Editing a nanobody against ribosomal protein uL22

The target was large ribosomal subunit protein uL22 from unclassified Spirochaetota.

Target sequence: MEAKAIGKYFRISAMKLRKVINLIREMSVSDALAILKVMPNKGARIAFKVIHSARANFKDVNREVSADGLVIKSICADEAPVLKRFLPRARGRADMMRKQNAHLTVVVALPAPEEKK

Starting nanobody, numbered sequentially along the chain: QVQLQESGGGLVQPGGSLRLSCAASGFTSDLKIMGWFRQAPGKEREFVAASMAFIGKTNYADSVKGRFTISTDNAKNTVYLQMNSLNSGDTAVYYCAAAQSYSRYWDRPEKYDYWGQGTQVTVSS

A model of the two together, with the target as the first chain:
């Protein structure tokens, strides 16, 4: 059993977002949300939002199953296409590069059976 | 570099108590997990307890639940392991460990970046 959420076109570079998600990718959903809530940066707020949505999607589909055991199965940040807007008087190439966007994809699932040590 | 120094080991009678300490120094970024492992002669290093920084979540091996308590003193950069109701199976070298990343795999030694030298705990028969 698993559920997915995608957030698109967040105003953040994929590299900055990866720094945040790499910190929490091996956590349970509940622990990740708790940590992200107290982190004072934009990437943490984005990750919180999308992970929270993935948990909500799981609960919507699996109403009779507790979400308490959910873990992050996969979490990936991808570069999004740059929105091209021409402001004839205002924008140079450097301004377009500064508007990097990212997509964030989160899959949550109940954990696989434990491996033997 | 991060250095971990354990103290508080020793000889104790069955049913007795000990309190281990582990002081961390030399770190330039926050440690995310601090924990304790132990290794008896001829056995693999096994997980004992760990604490996740900032949210204070703890986890224990089943063999020590209810007898051992992990705690922290952030002002002293120190983690403690209170060991009560000790028995001969608790005889081992106890290692402090720390990680710079969070993980739900608190019980896996390979998830920890720094290790102390160990302190001997012996429960006499």
């Amino acid at each position: 059993m698993e559920a997915k959420a995608i957030g698109k076109y967040f105003r953040i570079s994929a590299m900055k977002l990866r720094k945040v998600i790499n910190l929490i990718r091996e956590m349970s959903v509940s622990d990740a949300l708790a940590i992200l809530k107290v982190m004072p940066n934009k990437g943490a707020r984005i990750a919180f939002k999308v992970i929270h949505s993935a948990r909500a999607n799981f609960k919507d589909v699996n109403r009779e199953v507790s979400a308490d055991g959910l873990v992050i199965k996969s979490i990936c940040a991808d570069e999004a296409p740059v929105l091209k807007r021409f402001l004839p008087r205002a924008r140079g190439r450097a301004d377009m590069m500064r508007k990097q966007n990212a997509h964030l994809t989160v899959v949550v699932a109940l954990p696989a059976p434990e491996e033997k040590k | 570099q991060v250095q971990l120094q354990e103290s508080g080991g020793g000889l104790v009678q069955p049913g007795g108590s000990l309190r281990l300490s582990c002081a961390a120094s030399g770190f330039t970024s926050d440690l995310k997990i601090m924990g304790w492992f132990r290794q008896a002669p001829g056995k693999e290093r096994e997980f004992v307890a760990a604490s996740m920084a900032f949210i204070g979540k703890t986890n224990y091996a089943d063999s020590v639940k209810g007898r051992f308590t992990i705690s922290t003193d952030n002002a002293k950069n120190t983690v403690y392991l209170q060991m009560n109701s000790l028995n001969s199976g608790d005889t081992a070298v106890y290692y402090c460990a720390a990680a710079q990343s969070y993980s739900r795999y608190w019980d896996r030694p390979e998830k920890y970046d720094y290790w102390g030298q160990g302190t001997q705990v012996t429960v006499s028969s």

All structures here, and every gain, loss or tie, were computed rather than measured.

The first mutant carried Y102→F in the binder's CDR3, where the tyrosine had rested against target L23, M27 and I35. With this edit, the binder was predicted to grip the target far better, and it became the incumbent. F102 stayed against M27 and I35, and its backbone formed a hydrogen bond with that of L23. These target side chains are nonpolar, so removing the hydroxyl probably spared the cost of burying a polar group.

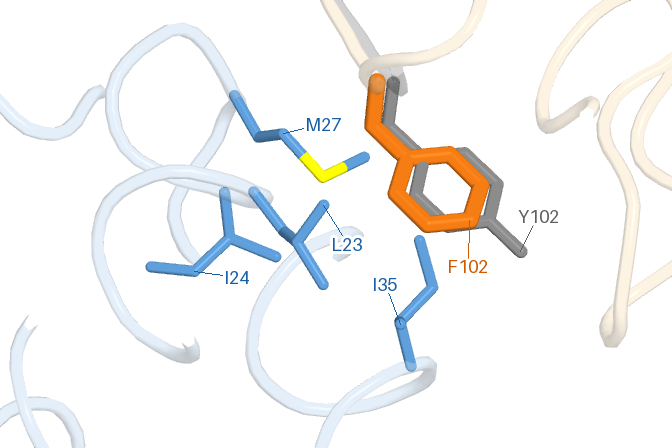
Y102→F is shown with the old side chain in gray, the new one in orange, and target L23, I24, M27 and I35 in blue. In every panel, a dashed line is a polar contact in that particular model; only those that persist from model to model count as bonds in the text.

I55→H + F102→I + R104→Y altered that phenylalanine, a CDR2 isoleucine lying on target A34 and I35, and a CDR3 arginine that touched target V71 and hydrogen-bonded to the backbone of target E26. This variant lost much of its predicted affinity and was dropped. It could not be placed reliably on the target, so its contacts were unknown and no single edit could be blamed.

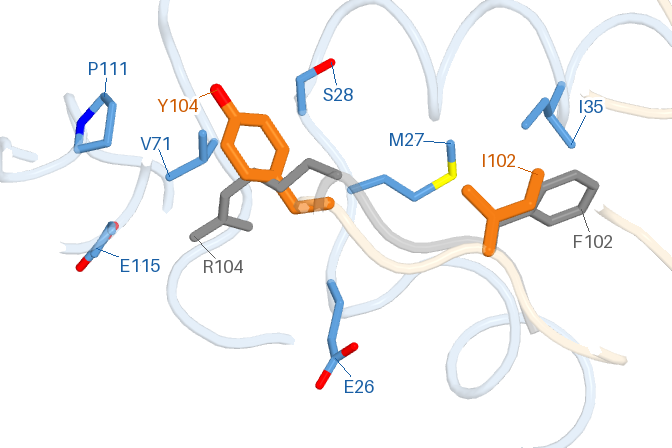
R104→Y and F102→I are overlaid on the earlier pose, near target E26, M27, I35 and V71.

F54→M + R104→K replaced a CDR2 ring resting on target V38, along with the arginine bonded to target E26. Per the model, the pair probably lowered affinity sharply, and the incumbent stood. No dependable pose emerged. Lysine keeps arginine's charge but offers fewer hydrogen bonds, which may have mattered, though so may the loss of the ring.

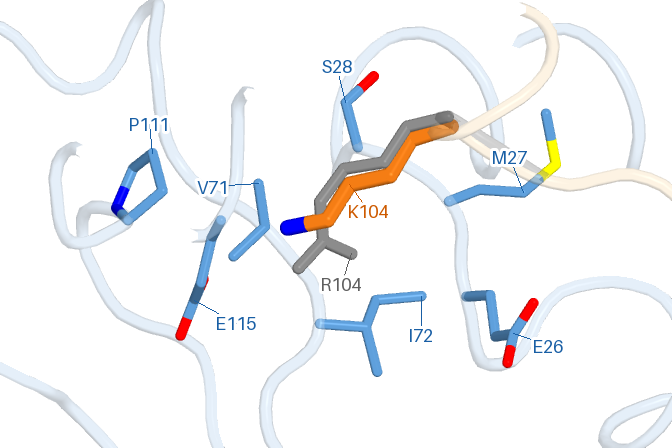
R104→K is overlaid on the earlier pose, beside target E26, M27, V71 and E115.

Y105→F + D107→H changed two CDR3 residues, of which Y105 only grazed target E26 and D107 had no lasting contact. The variant behaved in the model as an improved binder, and both edits were kept. F105 lay against target E115, while H107 touched target K117 and hydrogen-bonded to its backbone. Binder F54 also reached target M39. Engaging the target's C-terminal tail plausibly helped, although the two edits were not tested separately.

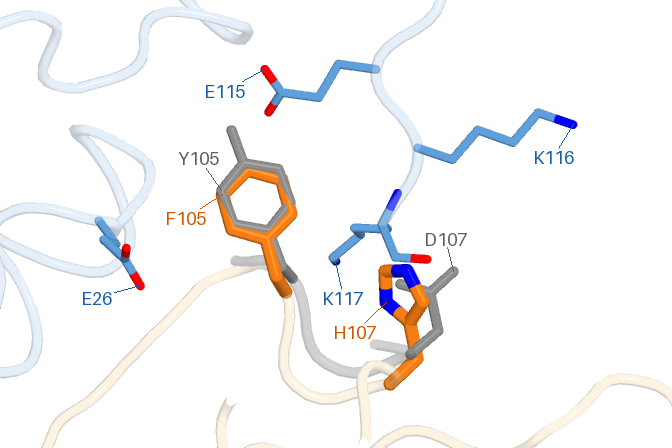
Y105→F and D107→H appear with target E26, E115, K116 and K117.

In F54→L + S101→K, the old phenylalanine had covered target V38 and M39, and the CDR3 serine had brushed target N22 and L23. This mutant looked like an improvement in the prediction and became the incumbent. L54 retained only V38, and K101 made the same faint contacts as the serine, so the contacts did not explain the gain.

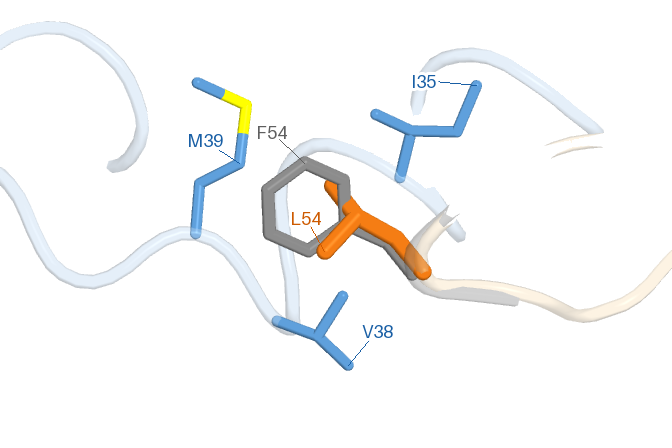
F54→L is shown beside target I35, V38 and M39.

F102→T replaced the ring lying across target L23, M27 and I35. In its presence, computed binding appeared greatly diminished, and the edit was discarded. T102 still touched M27 and I35 and hydrogen-bonded to the L23 backbone, but the bond between the two backbones and the packing against L23 were gone. Binder S103 also stopped pressing against target E26. A small polar residue probably filled this greasy site poorly.

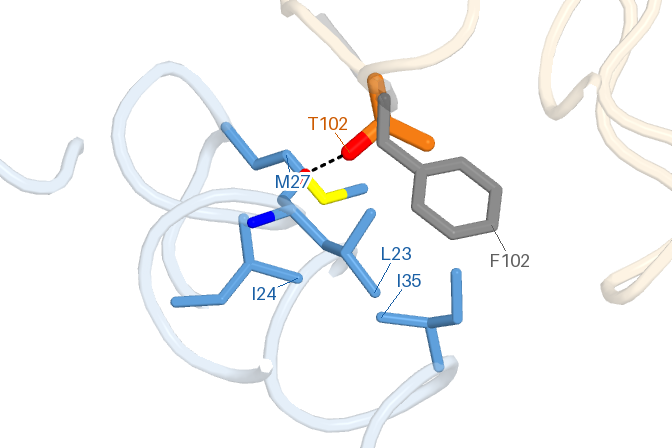
F102→T is shown among target L23, I24, M27 and I35.

K32→A + L54→Y + K111→R involved all three binder loops. K32 in CDR1 had leaned on target L23, L54 had touched target V38, and K111 in CDR3 had formed a salt bridge with target E26. With these edits, the binder was predicted to hold the target better, and all three were carried forward. A32 made no stable contact, but binder K101 now settled against L23. Y54 spanned target V38 and M39, and R111 added packing to its salt bridge with E26, while binder S103 lost its own packing there. The broader tyrosine and arginine side chains may have helped, but no edit could be credited alone.

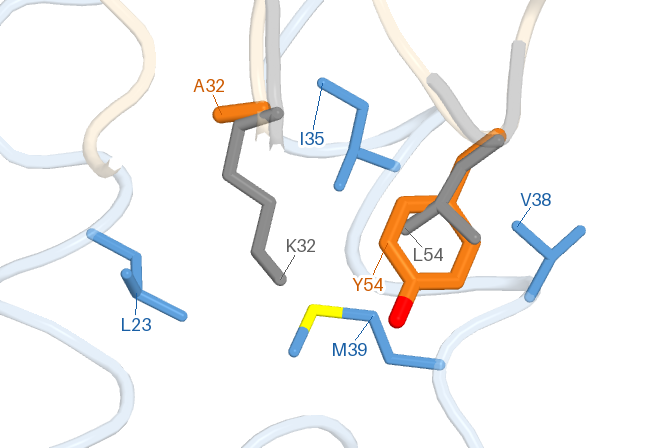
L54→Y and K32→A appear with target L23, I35, V38 and M39.

I55→V + F102→T shortened the isoleucine on target A34 and I35 and removed the ring on target L23, M27 and I35. The variant suffered a large loss of predicted affinity and was set aside. It had no trustworthy pose, but the threonine had already been very costly by itself and was the likelier cause.

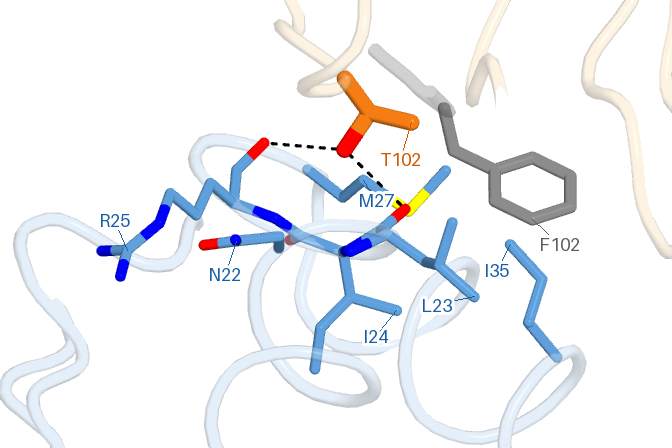
F102→T is drawn with nearby target residues, including L23, M27 and I35.

K101→H + F102→D + S103→L rewrote a CDR3 stretch in which K101 touched target L23, F102 covered the nonpolar patch, and S103 hydrogen-bonded to target E26. According to the model, the edits probably cut affinity severely, so none was kept. The binder's placement was uncertain. Burying a charged aspartate among nonpolar side chains would be expensive, and leucine has no hydroxyl to offer E26, so either could have contributed.

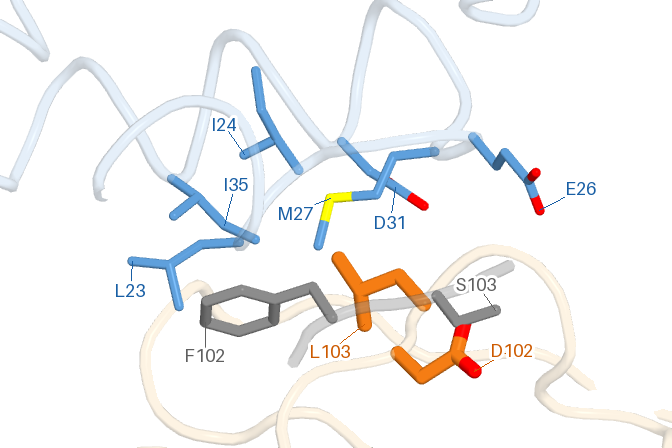
F102→D and S103→L are shown near target L23, E26, M27 and I35.

I55→F put an aromatic ring where the isoleucine had met target A34 and I35. The variant was modelled as a weaker binder, leaving the incumbent in place. F55 touched the same two residues, so no lost contact accounted for the decline. Perhaps the bulkier ring fitted less comfortably against this target helix.

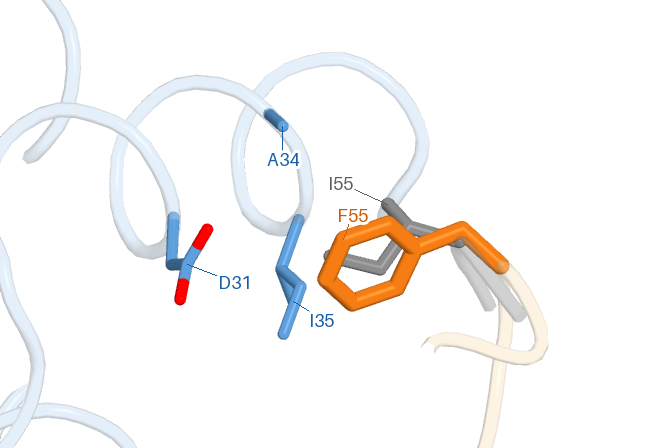
I55→F is shown beside target D31, A34 and I35.

F102→N + R111→K exchanged the ring on target L23, M27 and I35 for an amide and returned the arginine paired with target E26 to lysine. In the prediction, this mutant looked like a long step backward and was not retained. N102 kept the backbone hydrogen bond to L23 but rested only on M27, and K111 kept only its salt bridge. Binder Y54 also lost target M39, and binder K101 lost L23. Since lysine at 111 had served earlier incumbents, the shrunken nonpolar contact at 102 seemed the larger problem.

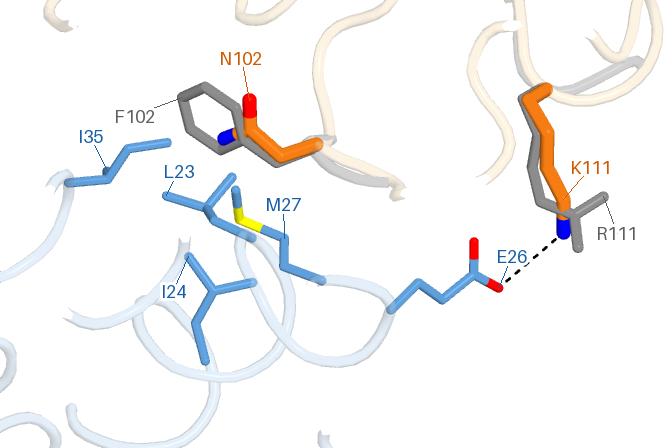
F102→N and R111→K appear with target L23, E26, M27 and I35.

K101→P + E110→S replaced the lysine lying on target L23 and a CDR3 glutamate with no persistent target contact. With both present, predicted binding appeared much reduced, and the incumbent stayed. No reliable pose was found. Proline restricts the backbone and might have distorted the loop just before binder F102, though an indirect effect of the serine could not be excluded.

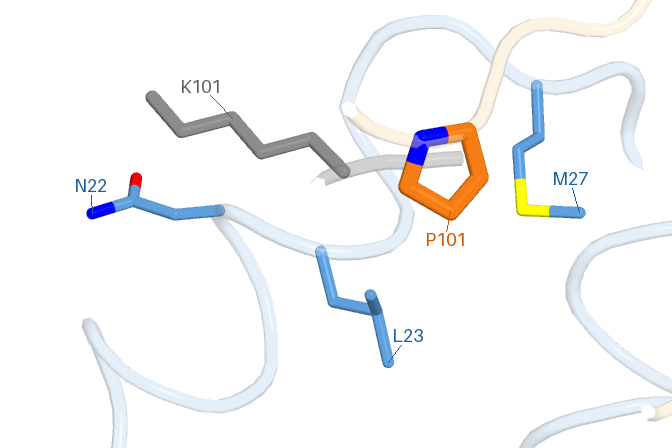
K101→P is shown near target N22, L23 and M27.

In M52→L + Q100→Y + R104→L, the CDR2 methionine had rested on target M27 and the CDR3 glutamine had skimmed target L23. The arginine, besides bonding to the target E26 backbone, by now touched target M27 and V71 and formed a salt bridge with target E115. With these edits, the binder was expected to grip far worse, and they were dropped. L52 and Y100 made only glancing contacts. L104 lay on target M27, S28 and V71 and kept the backbone-to-backbone bond, but lost the side-chain hydrogen bond and the salt bridge. Binder K101, F105 and R111 lost packing too. The missing polar links of the arginine were a plausible cause, as was the looser contact at 52.

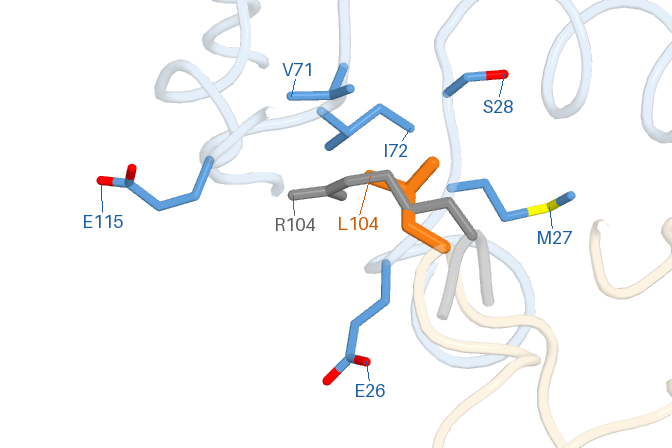
R104→L is drawn among target E26, M27, S28, V71 and E115.

K57→N + F102→S + R111→V removed the CDR2 lysine salt-bridged to target D31, the ring on the nonpolar patch, and the arginine paired with target E26. The variant lost a great deal of computed affinity and went no further. Its pose was unresolved, but giving up two charge pairs and a large hydrophobic side chain probably left too little to anchor it.

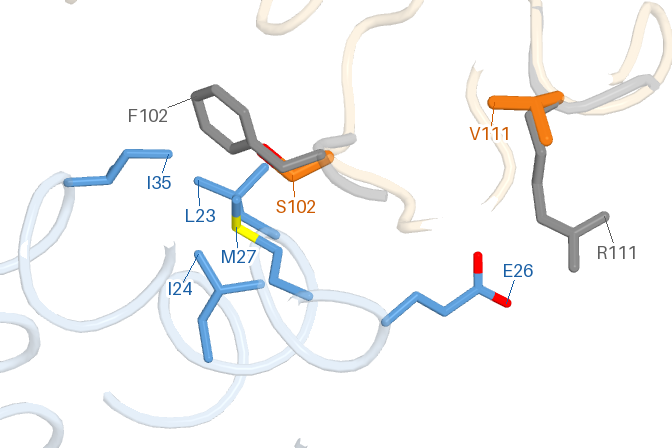
F102→S and R111→V are overlaid on the earlier pose, near target L23, E26, M27 and I35.

Y54→H + I55→V + F102→L changed the tyrosine on target V38 and M39, the isoleucine on target A34 and I35, and the phenylalanine on target L23, M27 and I35. Per the model, the set probably lowered affinity steeply, and it was rejected. The complex could not be modelled with confidence. Leucine is nonpolar, so the result hinted that ring shape mattered at 102, although the accompanying edits clouded that reading.

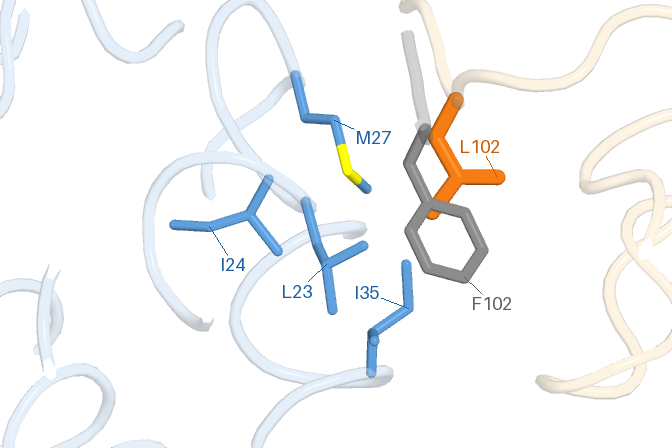
F102→L is shown among target L23, I24, M27 and I35.

I55→V + H107→S trimmed the isoleucine on target A34 and I35 and replaced the histidine bonded to the backbone of target K117. The variant behaved in the model as roughly equivalent to the incumbent, which was retained. V55 preserved both contacts, whereas S107 had no regular partner. Unless the two effects cancelled, valine was an adequate substitute and the bond to K117 was worth little.

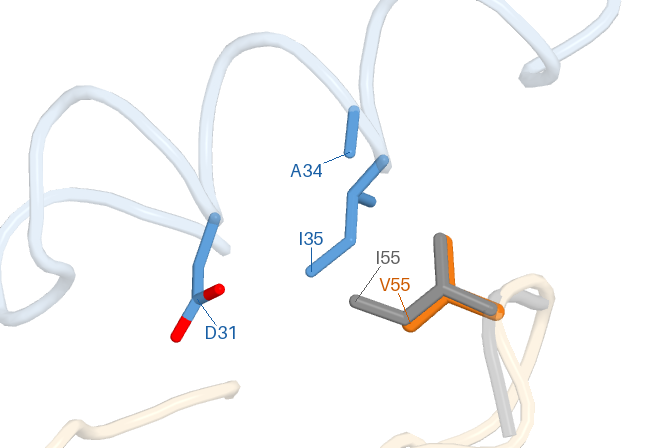
I55→V is shown beside target D31, A34 and I35.

F102→I + S103→Y replaced the ring on target L23, M27 and I35 and the serine bonded to target E26. This mutant looked like a major setback for predicted binding and was discarded. Without a credible pose, one could only suspect that isoleucine covered the patch poorly or that tyrosine crowded the serine's site.

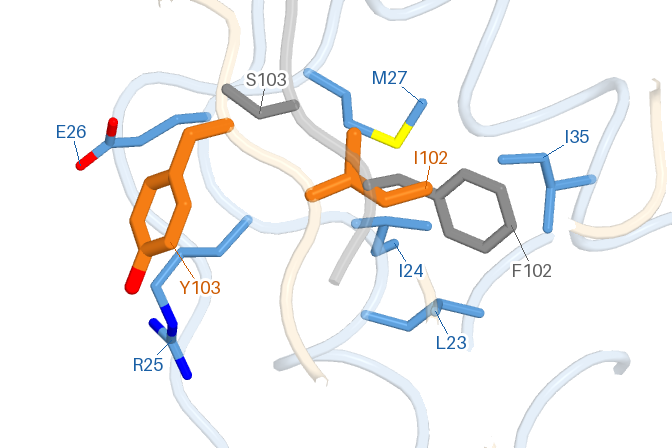
F102→I and S103→Y appear with target L23, E26, M27 and I35.

S103→R changed only the serine that hydrogen-bonded to target E26. In its presence, modelled binding appeared strongly diminished, and the incumbent held. R103 lay against E26 but, despite the opposite charge, formed neither a salt bridge nor a hydrogen bond. Binder K101 and R111 also lost their packing on target L23 and E26, respectively. The long side chain probably disturbed a site already served by binder R104 and R111.

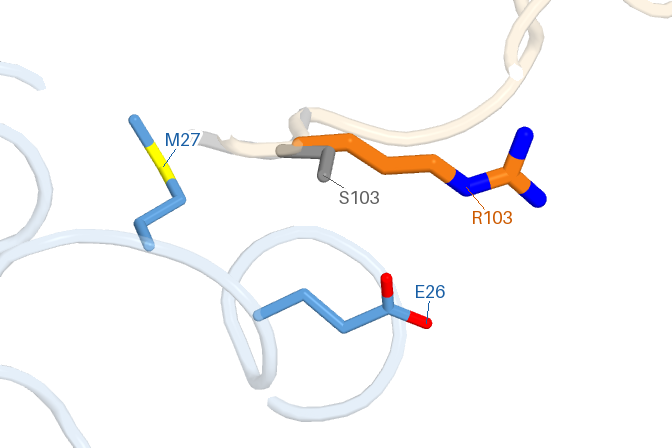
S103→R is shown beside target E26 and M27.

The best design overall combined K32→A + F54→Y + S101→K + Y102→F + Y105→F + D107→H + K111→R. It was predicted to bind far better than the starting nanobody, and its interface was modelled with confidence.

Final sequence: QVQLQESGGGLVQPGGSLRLSCAASGFTSDLAIMGWFRQAPGKEREFVAASMAYIGKTNYADSVKGRFTISTDNAKNTVYLQMNSLNSGDTAVYYCAAAQKFSRFWHRPERYDYWGQGTQVTVSS

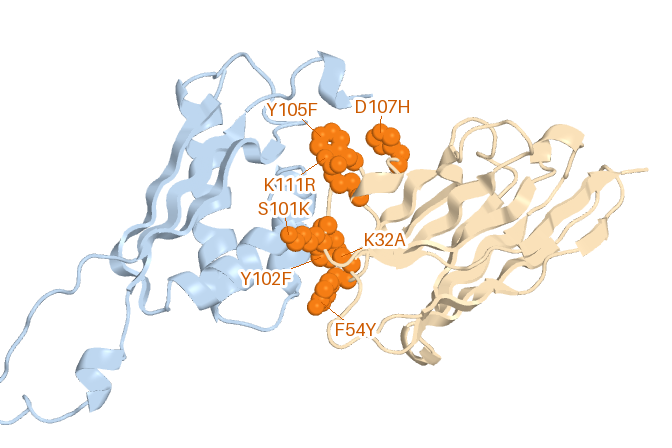
The whole final complex is shown with the target in pale blue, the binder in pale orange, and side chains that differ from the start as orange spheres.

The predictions favored a binder that covered the target's nonpolar L23, M27 and I35 while surrounding target E26 with polar partners. The clearest preference was phenylalanine at binder position 102: tyrosine and threonine were each far worse, and every combination that removed it fared badly. Around E26, the favored binder residues were a small hydrogen-bonding serine at 103 and arginines at 104 and 111, although those arginines were only ever edited alongside other positions.

In CDR2, the predictions favored a compact branched residue at 55, isoleucine or probably valine. The best design also placed binder M52 on target M27, binder Y54 on target V38 and M39, and binder K57 opposite target D31, none of them tested alone. Binder K101 and F105 added contacts with target L23 and E115, while H107 seemed replaceable. The changes to avoid were small, polar or charged residues at 102, bulk at 103, a large ring at 55 and, less certainly, proline at 101 or loss of the arginine at 104.